Researcher: The target is a heavy-metal-associated domain-containing protein from Anaerotruncus: MSRESAYFIVRNLDGKHDLKELKQKLDTLRGVSSVSVNTQNHLVSVDYDSSGVTYDRIEHRLNRLGYEIAADASNIQTQ

The starting antibody Fv, numbered sequentially along each chain, is: VH: EVQLVESGGGLVQPGGSLRLSCAASGFDFEYRAMSWVRQAPGKGLEWVSVIWFSGSTYYADSVKGRFTISRHNSKNTLYLQMNSLRAEDTAVYYCARLRRGFSVWGQGTTVTVSS VL: DIVMTQSPSFLSASVGDRVTITCRASQGVINNLLAWYQQKPGKAPKLLIYANTFLQSGVPSRFSGSGSGTEFTLTISSLQPEDFATYYCQQSDVYGIATFGQGTKLEIK

A model of the two together, with the target as the first chain:
Amino acid sequence: MSRESAYFIVRNLDGKHDLKELKQKLDTLRGVSSVSVNTQNHLVSVDYDSSGVTYDRIEHRLNRLGYEIAADASNIQTQ
Amino acid sequence: EVQLVESGGGLVQPGGSLRLSCAASGFDFEYRAMSWVRQAPGKGLEWVSVIWFSGSTYYADSVKGRFTISRHNSKNTLYLQMNSLRAEDTAVYYCARLRRGFSVWGQGTTVTVSS
Amino acid sequence: DIVMTQSPSFLSASVGDRVTITCRASQGVINNLLAWYQQKPGKAPKLLIYANTFLQSGVPSRFSGSGSGTEFTLTISSLQPEDFATYYCQQSDVYGIATFGQGTKLEIK
């Protein structure tokens, strides 16, 4: 089990409908365990099992949903 | 292998125009923000412009109104149309991919604006 | 606009030295979205560190980034011959608007 966190700063994260849809569409990826969306901070956080889903797959799902990623890292938090 | 290759630089008189191209390969160009960054002779790096896959664009104040960034996703090509060129626009122009910083750069193409 | 000021602008050091370059922002950098680049003469810049502390693939572990808010530091723990270059810090915002520091030239002592 390879628990990872992905953090995406998303340029066009601005709607409450987007929040609900984004959670629904990311939660359907096998290996995703939680999704957090903070529209004020432009932040999407995804906890996942890297043996079940890859970072690149999560990123591509966001792109296909029309979200534009300004910054990303697997572990953006450091203190 | 991920590559960016710029072309279209040259010598041009003040007030003239030039169009730069950047050919991209080895990555999903359609979904990446792309930028132009320039470097005047003996000087530091200066960000010029960015374009998103939605078509949204942003420009440095020094080029706003004179330069236009554009992209052709099916050709994997980024463009910079430069109009009303000035001596201070003389630089090496790099295209760069924005993903986890400017992670990939081209080799640069040189623009010289002089009489 | 955020102004990025590097210090020192010029640094002379010997192979094996520990080198520190500082970058100060005129305003706080959002989510520590700060990057460091190395540039050798006649070459394009090369990304070293992204998001303040993350090493780009293929970059030696002797490079590290630290700091927060308005002050950030690039450290080379044991200088190697290939590390003599110019170094730039860079911040960006969510719109992709970026600002570079003026550069630090690192030369052989």

Modeller: Every structure and outcome discussed here is computed rather than measured.

Researcher: What happens with heavy-chain Y31Q/light-chain D93M?

Modeller: That candidate comes out far behind the starting sequence in the prediction. Heavy-chain Y31, in CDR-H1, rests against the target's helical N63, while light-chain D93, in CDR-L3, only grazes target A70. With both replaced, the antibody cannot be placed reliably on the target, so there are no new contacts to tell us which replacement matters.

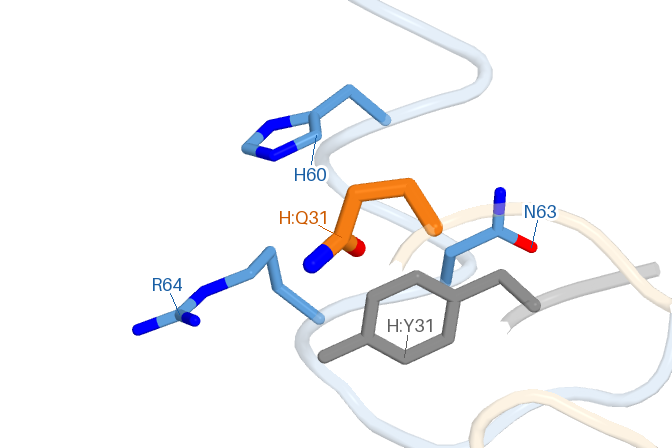
Heavy-chain Y31Q near target H60, N63 and R64, with the old side chain gray, the new one orange and target residues blue. Throughout, dashed lines are the polar contacts of just the one model drawn; a bond that most other predictions lack is treated as absent in the text.

Researcher: And light-chain F54N, in CDR-L2?

Modeller: It comes out ahead in the prediction and becomes the parent sequence. The phenylalanine lies against target A73 and N75, whereas the asparagine hydrogen-bonds to the backbone of N75. Light-chain N31 also gains contact with target I9 and a hydrogen bond to the N41 backbone, and light-chain N32 bonds to the backbone of target Q77. An amide plausibly suits the target's polar tail better than a ring does.

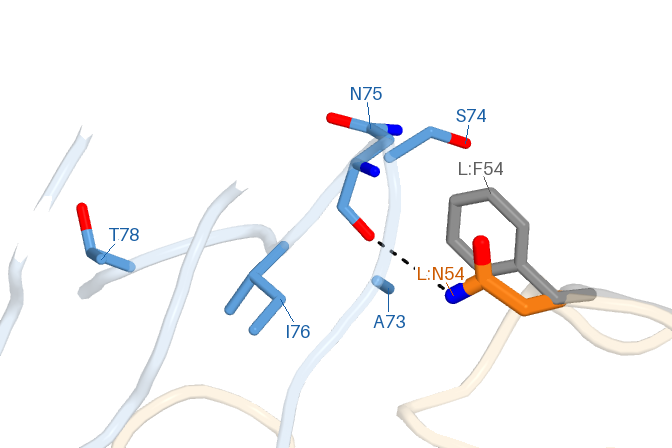
Light-chain F54N beside target A73, S74, N75, I76 and T78.

Researcher: What about light-chain D93Y?

Modeller: The prediction puts it about level, so the parent sequence stays. Tyrosine, like aspartate, only brushes target A70, and light-chain N31 loses its contact with target I9. The position seems too peripheral for either the charge or the ring to count for much.

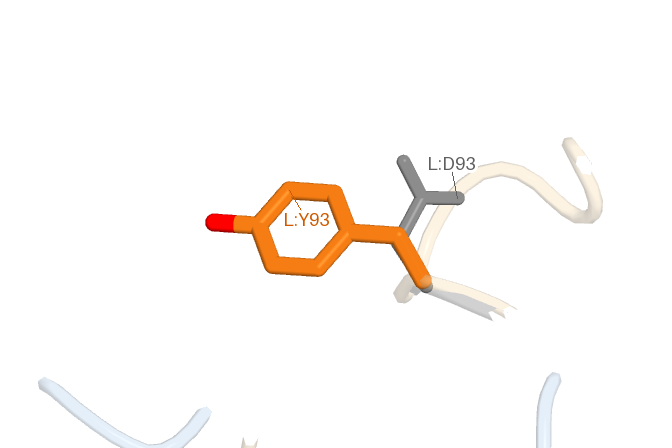
Light-chain D93Y, with no target residue close enough to be drawn.

Researcher: How does heavy-chain W52Y/light-chain V29Q fare?

Modeller: It falls far behind in the prediction. Heavy-chain W52, in CDR-H2, spans target R11, E68, I69 and A70, but tyrosine reaches only R11 and E68. Its neighbours, heavy-chain F53 and S54, lose their backbone hydrogen bonds to target E68. Light-chain position 29 has no lasting contact either way, so I suspect the tyrosine unsettles CDR-H2, though the pair cannot be separated.

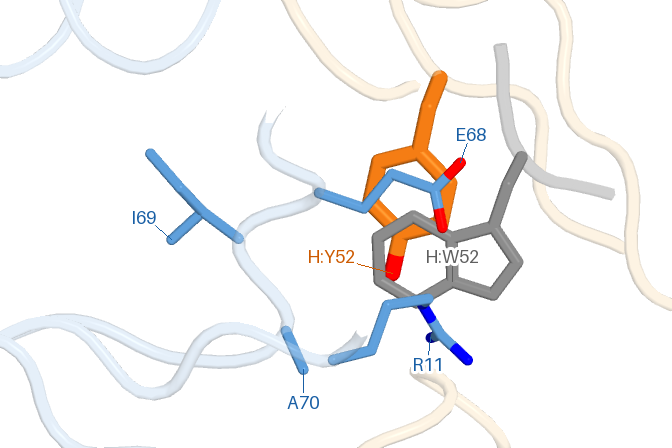
Heavy-chain W52Y among target R11, E68, I69 and A70.

Researcher: What does light-chain N32K do in CDR-L1?

Modeller: This one comes out behind in the prediction. The asparagine both touches target Q77 and hydrogen-bonds to its backbone, while lysine keeps only the touch. Light-chain N52 loses its own hydrogen bond to Q77 as well. A short amide probably fits that backbone better than a long, flexible, charged side chain.

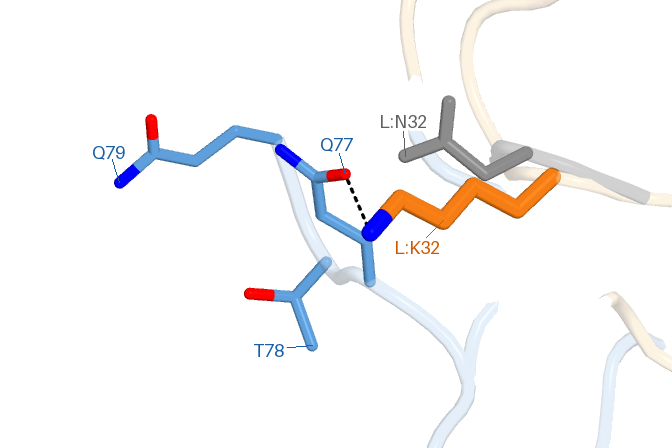
Light-chain N32K near target Q77, T78 and Q79.

Researcher: And heavy-chain R32H/light-chain N54T?

Modeller: The prediction leaves it far behind. Heavy-chain R32 forms a salt bridge with target E59, while the shorter, mostly neutral histidine merely skims target N63. At light-chain position 54, threonine loses the bond to the target's N75 backbone and finds no stable substitute. Heavy-chain R100 picks up salt bridges to target D56 and E59, apparently without compensating. Either replacement could be responsible.

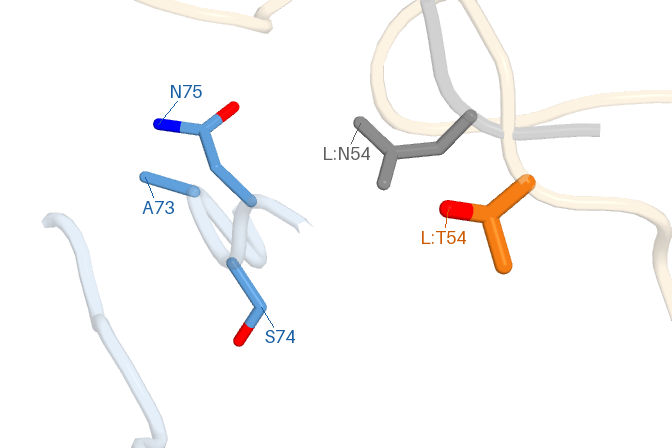
Light-chain N54T beside target A73, S74 and N75.

Researcher: What if the only replacement is heavy-chain Y31S?

Modeller: It finishes roughly even in the prediction, and the parent sequence is kept. The tyrosine now lies against target H60 and N63, and serine retains just N63. So the ring looks dispensable, and its loss alone is unlikely to explain the earlier result with glutamine here.

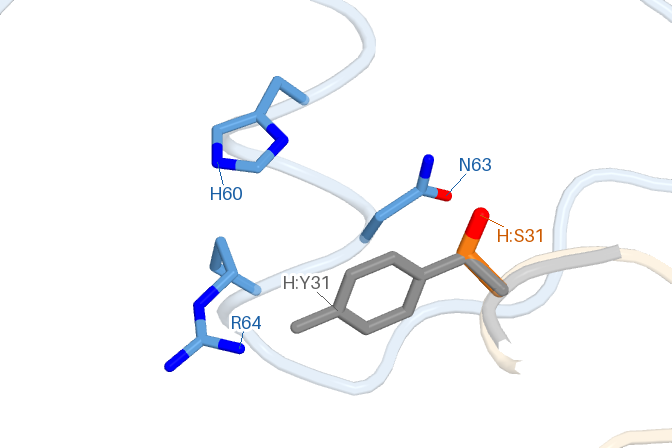
Heavy-chain Y31S near target H60, N63 and R64.

Researcher: How about heavy-chain R100Y/light-chain I30S?

Modeller: That candidate comes out behind in the prediction. Heavy-chain R100, in CDR-H3, lies against target Y55 and forms a salt bridge with D72. Tyrosine touches more of the target, adding I69, A71 and a hydrogen bond to E59, but cannot pair charges with D72. Light-chain position 30 stays clear of the target, yet neighbouring N31 and N32 lose their bonds to the target backbone. Those polar losses may outweigh the extra packing.

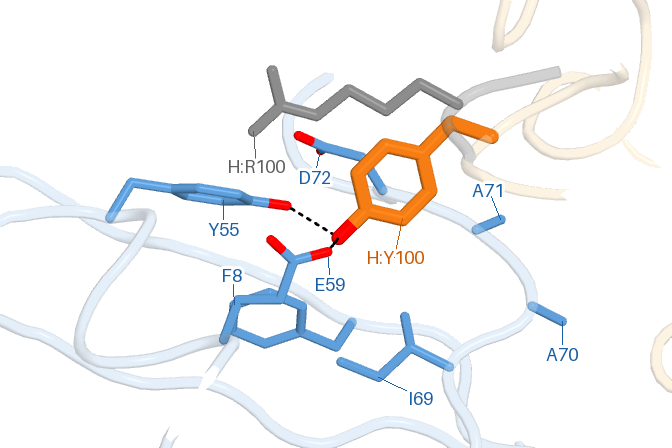
Heavy-chain R100Y among target F8, Y55, E59, I69, A70, A71 and D72.

Researcher: What comes of heavy-chain W52E/light-chain V94S?

Modeller: It ends up far behind in the prediction, with no dependable binding arrangement. In the parent sequence, heavy-chain W52 covers target R11 and E68 through A70, and light-chain V94 sits against target I9, R11 and H42. Both replacements remove nonpolar surface, and the glutamate could also repel target E68, although nothing here separates these effects.

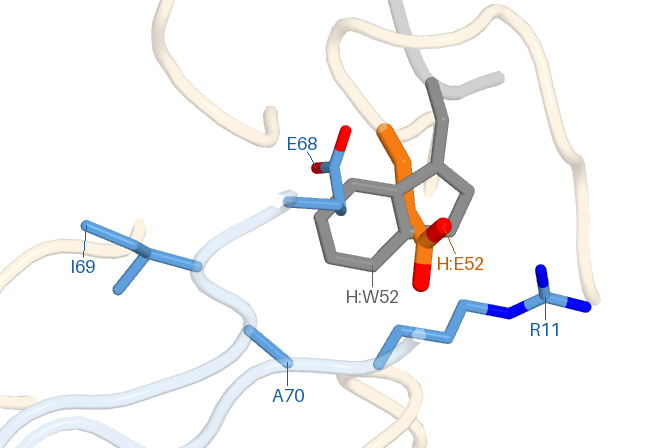
Heavy-chain W52E with target R11, E68, I69 and A70.

Researcher: And heavy-chain R100K/light-chain N54M?

Modeller: In the prediction, it comes out behind. Lysine still leans on target Y55 but loses arginine's hydrogen bond to it and the salt bridge to D72, so a positive charge alone does not preserve those contacts. Methionine touches target N75 but has no side-chain donor for its backbone. Light-chain N31 and N32 again lose their bonds to the target backbone, and the cost cannot be assigned to one replacement.

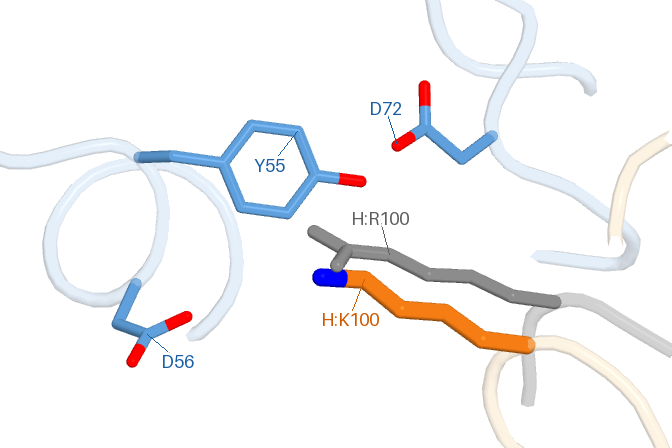
Heavy-chain R100K near target Y55, D56 and D72.

Researcher: What about heavy-chain F53M/S56T, both in CDR-H2?

Modeller: The pair comes out ahead in the prediction and is carried forward in the parent sequence. Methionine keeps the backbone hydrogen bond and packing with target E68, and also reaches G66. Threonine keeps serine's hydrogen bond to target R11 and now packs against it too. A flexible side chain and an added methyl may fit these target loops more snugly, though neither can take the credit alone.

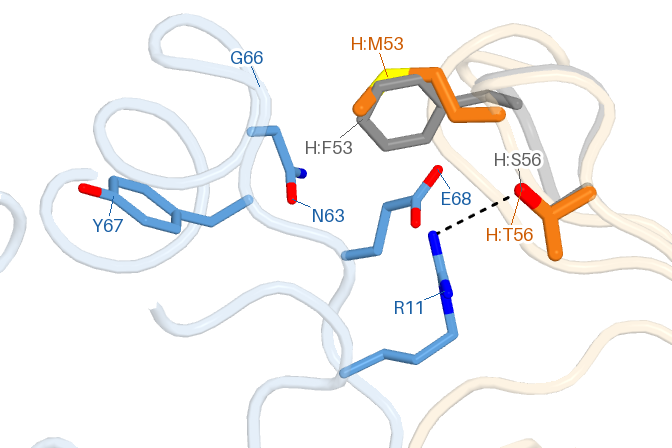
Heavy-chain F53M/S56T with target R11, N63, G66, Y67 and E68.

Researcher: How does heavy-chain W52F do on that background?

Modeller: It draws about level in the prediction and is not adopted. Phenylalanine holds on to target R11, E68 and A70, giving up I69. Heavy-chain M53 gains contact with target N63, and heavy-chain Y58 with R11, but light-chain N31 and N32 lose their bonds to the target backbone. The smaller nonpolar ring seems adequate, with gains and losses roughly cancelling.

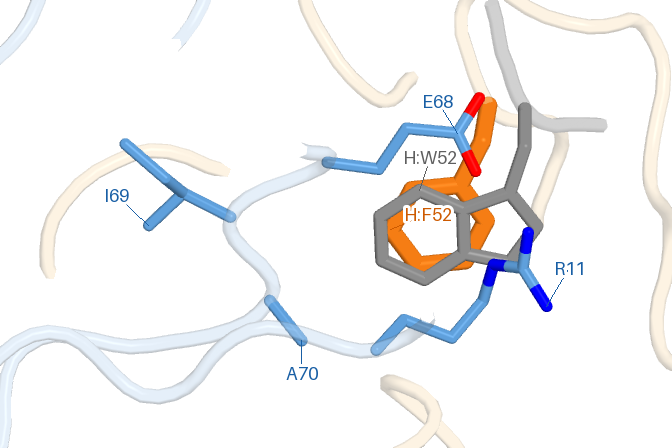
Heavy-chain W52F among target R11, E68, I69 and A70.

Researcher: And heavy-chain W52R/R100F?

Modeller: The prediction places that candidate far behind and gives no trustworthy complex. Arginine replaces the ring that covers target R11, perhaps setting like charges together. Phenylalanine cannot reproduce heavy-chain R100's salt bridge to target D72. Both are plausible causes, but there are no new contacts to check them against.

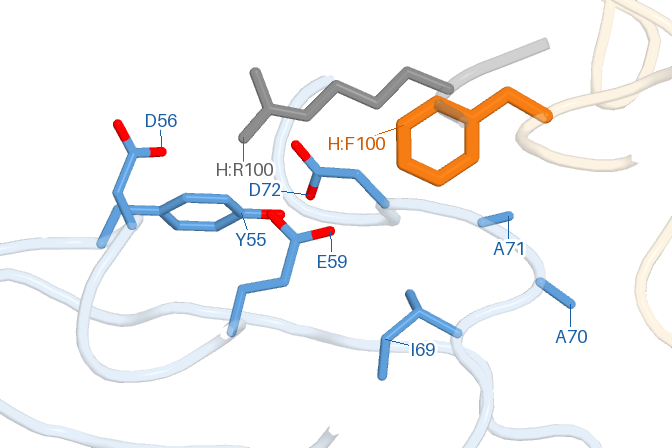
Heavy-chain R100F near target Y55, D56, E59, I69, A70, A71 and D72.

Researcher: What happens with heavy-chain Y31H/light-chain N54F?

Modeller: It comes out behind in the prediction. Histidine keeps target N63 but not H60, much as serine does. The restored phenylalanine rests on target A73 and gives up the bond to the N75 backbone, while light-chain N31 loses target I9 and N41. This largely undoes the contacts gained with light-chain F54N, making the reversal the likelier cause, though histidine may contribute.

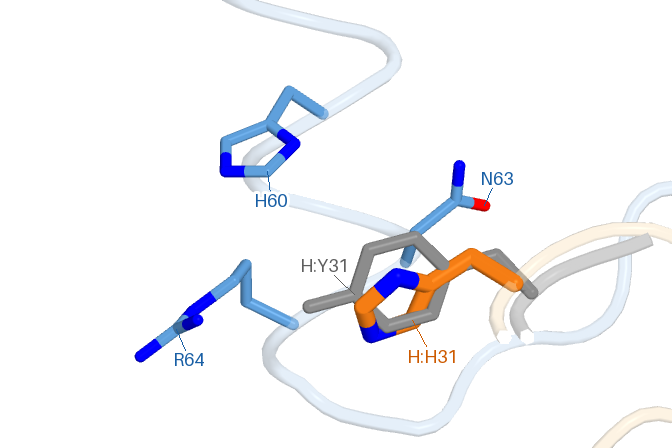
Heavy-chain Y31H beside target H60, N63 and R64.

Researcher: What about heavy-chain W52F/light-chain T53S?

Modeller: This combination comes out ahead in the prediction, and both replacements enter the parent sequence. Phenylalanine again covers target R11, E68 and A70, with the same gains at heavy-chain M53 and Y58, and heavy-chain L98 now meets target A70. In CDR-L2, threonine grazes target N75 and Q77, and serine only N75. This time light-chain N31 and N32 keep their bonds to the target backbone. Since heavy-chain W52F alone is level, the serine appears to help, at least in this pairing, though its own faint contact does not explain how.

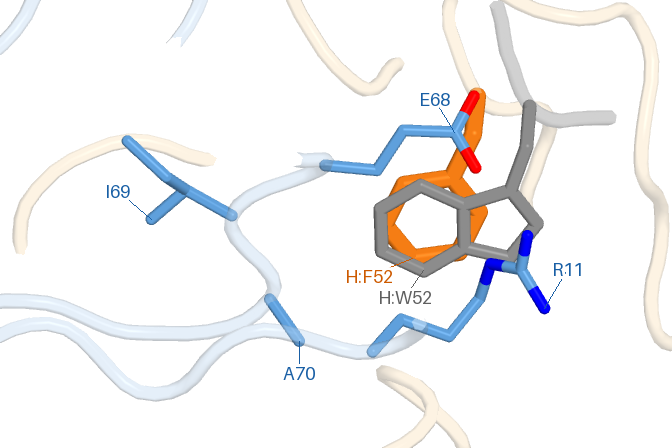
Heavy-chain W52F, from the paired candidate, with target R11, E68, I69 and A70.

Researcher: How does light-chain S53Y/G96Y compare?

Modeller: It drops far behind in the prediction. Y53 makes more contact than the serine, bonding to the backbone of target I76 and lying against Q77. G96, in CDR-L3, just brushes target A70, and Y96 finds no consistent partner. Meanwhile heavy-chain F52 loses target A70 and heavy-chain M53 loses G66. The added bulk may shift the whole antibody, though either ring could be the cause.

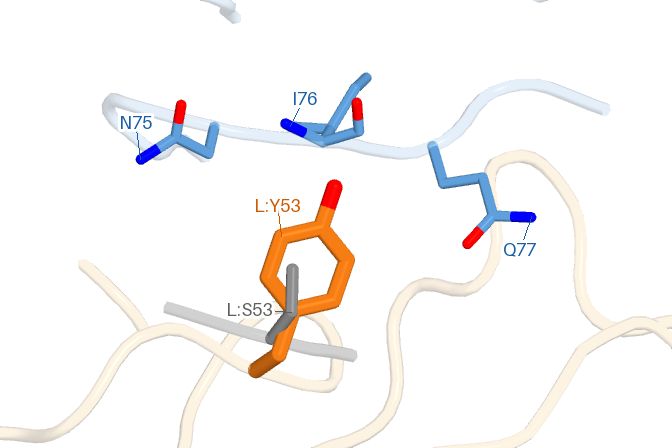
Light-chain S53Y beside target N75, I76 and Q77.

Researcher: And heavy-chain S54T/R99K?

Modeller: The prediction shows essentially a tie, so the parent sequence stands. Threonine keeps serine's hydrogen bonds to target E68 and adds some packing there. Lysine preserves arginine's salt bridges to D56 and E59 on the target helix but no longer packs against E59, and heavy-chain R100 loses its bridge to target D72. Both replacements retain their own key polar contacts, which may be why they are tolerated.

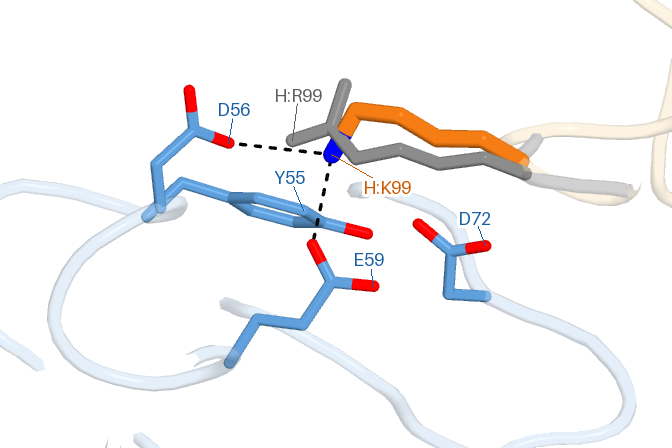
Heavy-chain R99K near target Y55, D56, E59 and D72.

Researcher: Which sequence is best overall?

Modeller: The one carrying heavy-chain W52F/F53M/S56T and light-chain T53S/F54N. It comes out far ahead of the start in the prediction, with a confidently modelled interface: VH: EVQLVESGGGLVQPGGSLRLSCAASGFDFEYRAMSWVRQAPGKGLEWVSVIFMSGTTYYADSVKGRFTISRHNSKNTLYLQMNSLRAEDTAVYYCARLRRGFSVWGQGTTVTVSS VL: DIVMTQSPSFLSASVGDRVTITCRASQGVINNLLAWYQQKPGKAPKLLIYANSNLQSGVPSRFSGSGSGTEFTLTISSLQPEDFATYYCQQSDVYGIATFGQGTKLEIK

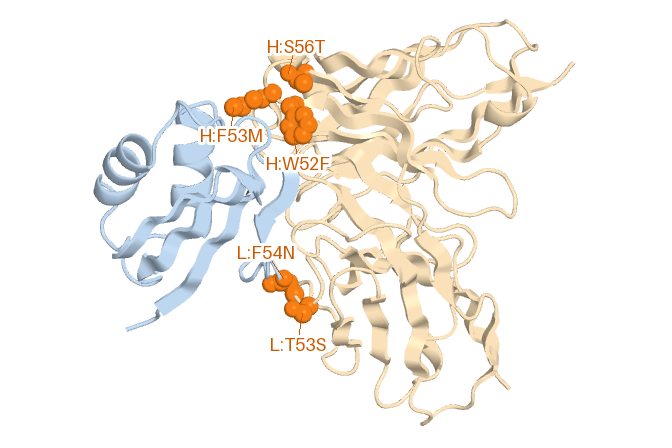
The whole final complex, with the target pale blue, the binder pale orange and side chains that differ from the start as orange spheres.

Researcher: So what does this target want from a binder?

Modeller: The predictions favor positive charges facing its acidic residues: heavy-chain R32 at target E59, arginine or lysine at heavy-chain 99 for D56 and E59, and arginine at heavy-chain 100 for Y55 and D72.

Around target R11 and G66 through A70, they favor a nonpolar ring, tryptophan or phenylalanine, at heavy-chain 52. Beside it sit heavy-chain M53, serine or threonine at 54 to hydrogen-bond with target E68, and T56 and Y58 against target R11.

On the light chain, they favor asparagines at 31, 32 and 54, bonding to the backbone of target N41, Q77 and N75 respectively. Light-chain L33 and V94 provide nonpolar cover for target I9. Heavy-chain 31 tolerates serine, and light-chain 93 tolerates tyrosine.

The predictions disfavor trading away light-chain N32 or N54. On the weaker evidence of paired replacements, they also argue against tyrosine or a charge at heavy-chain 52, replacing heavy-chain R32 or R100, and bulky rings at light-chain 53 and 96, even where a new ring adds contacts of its own.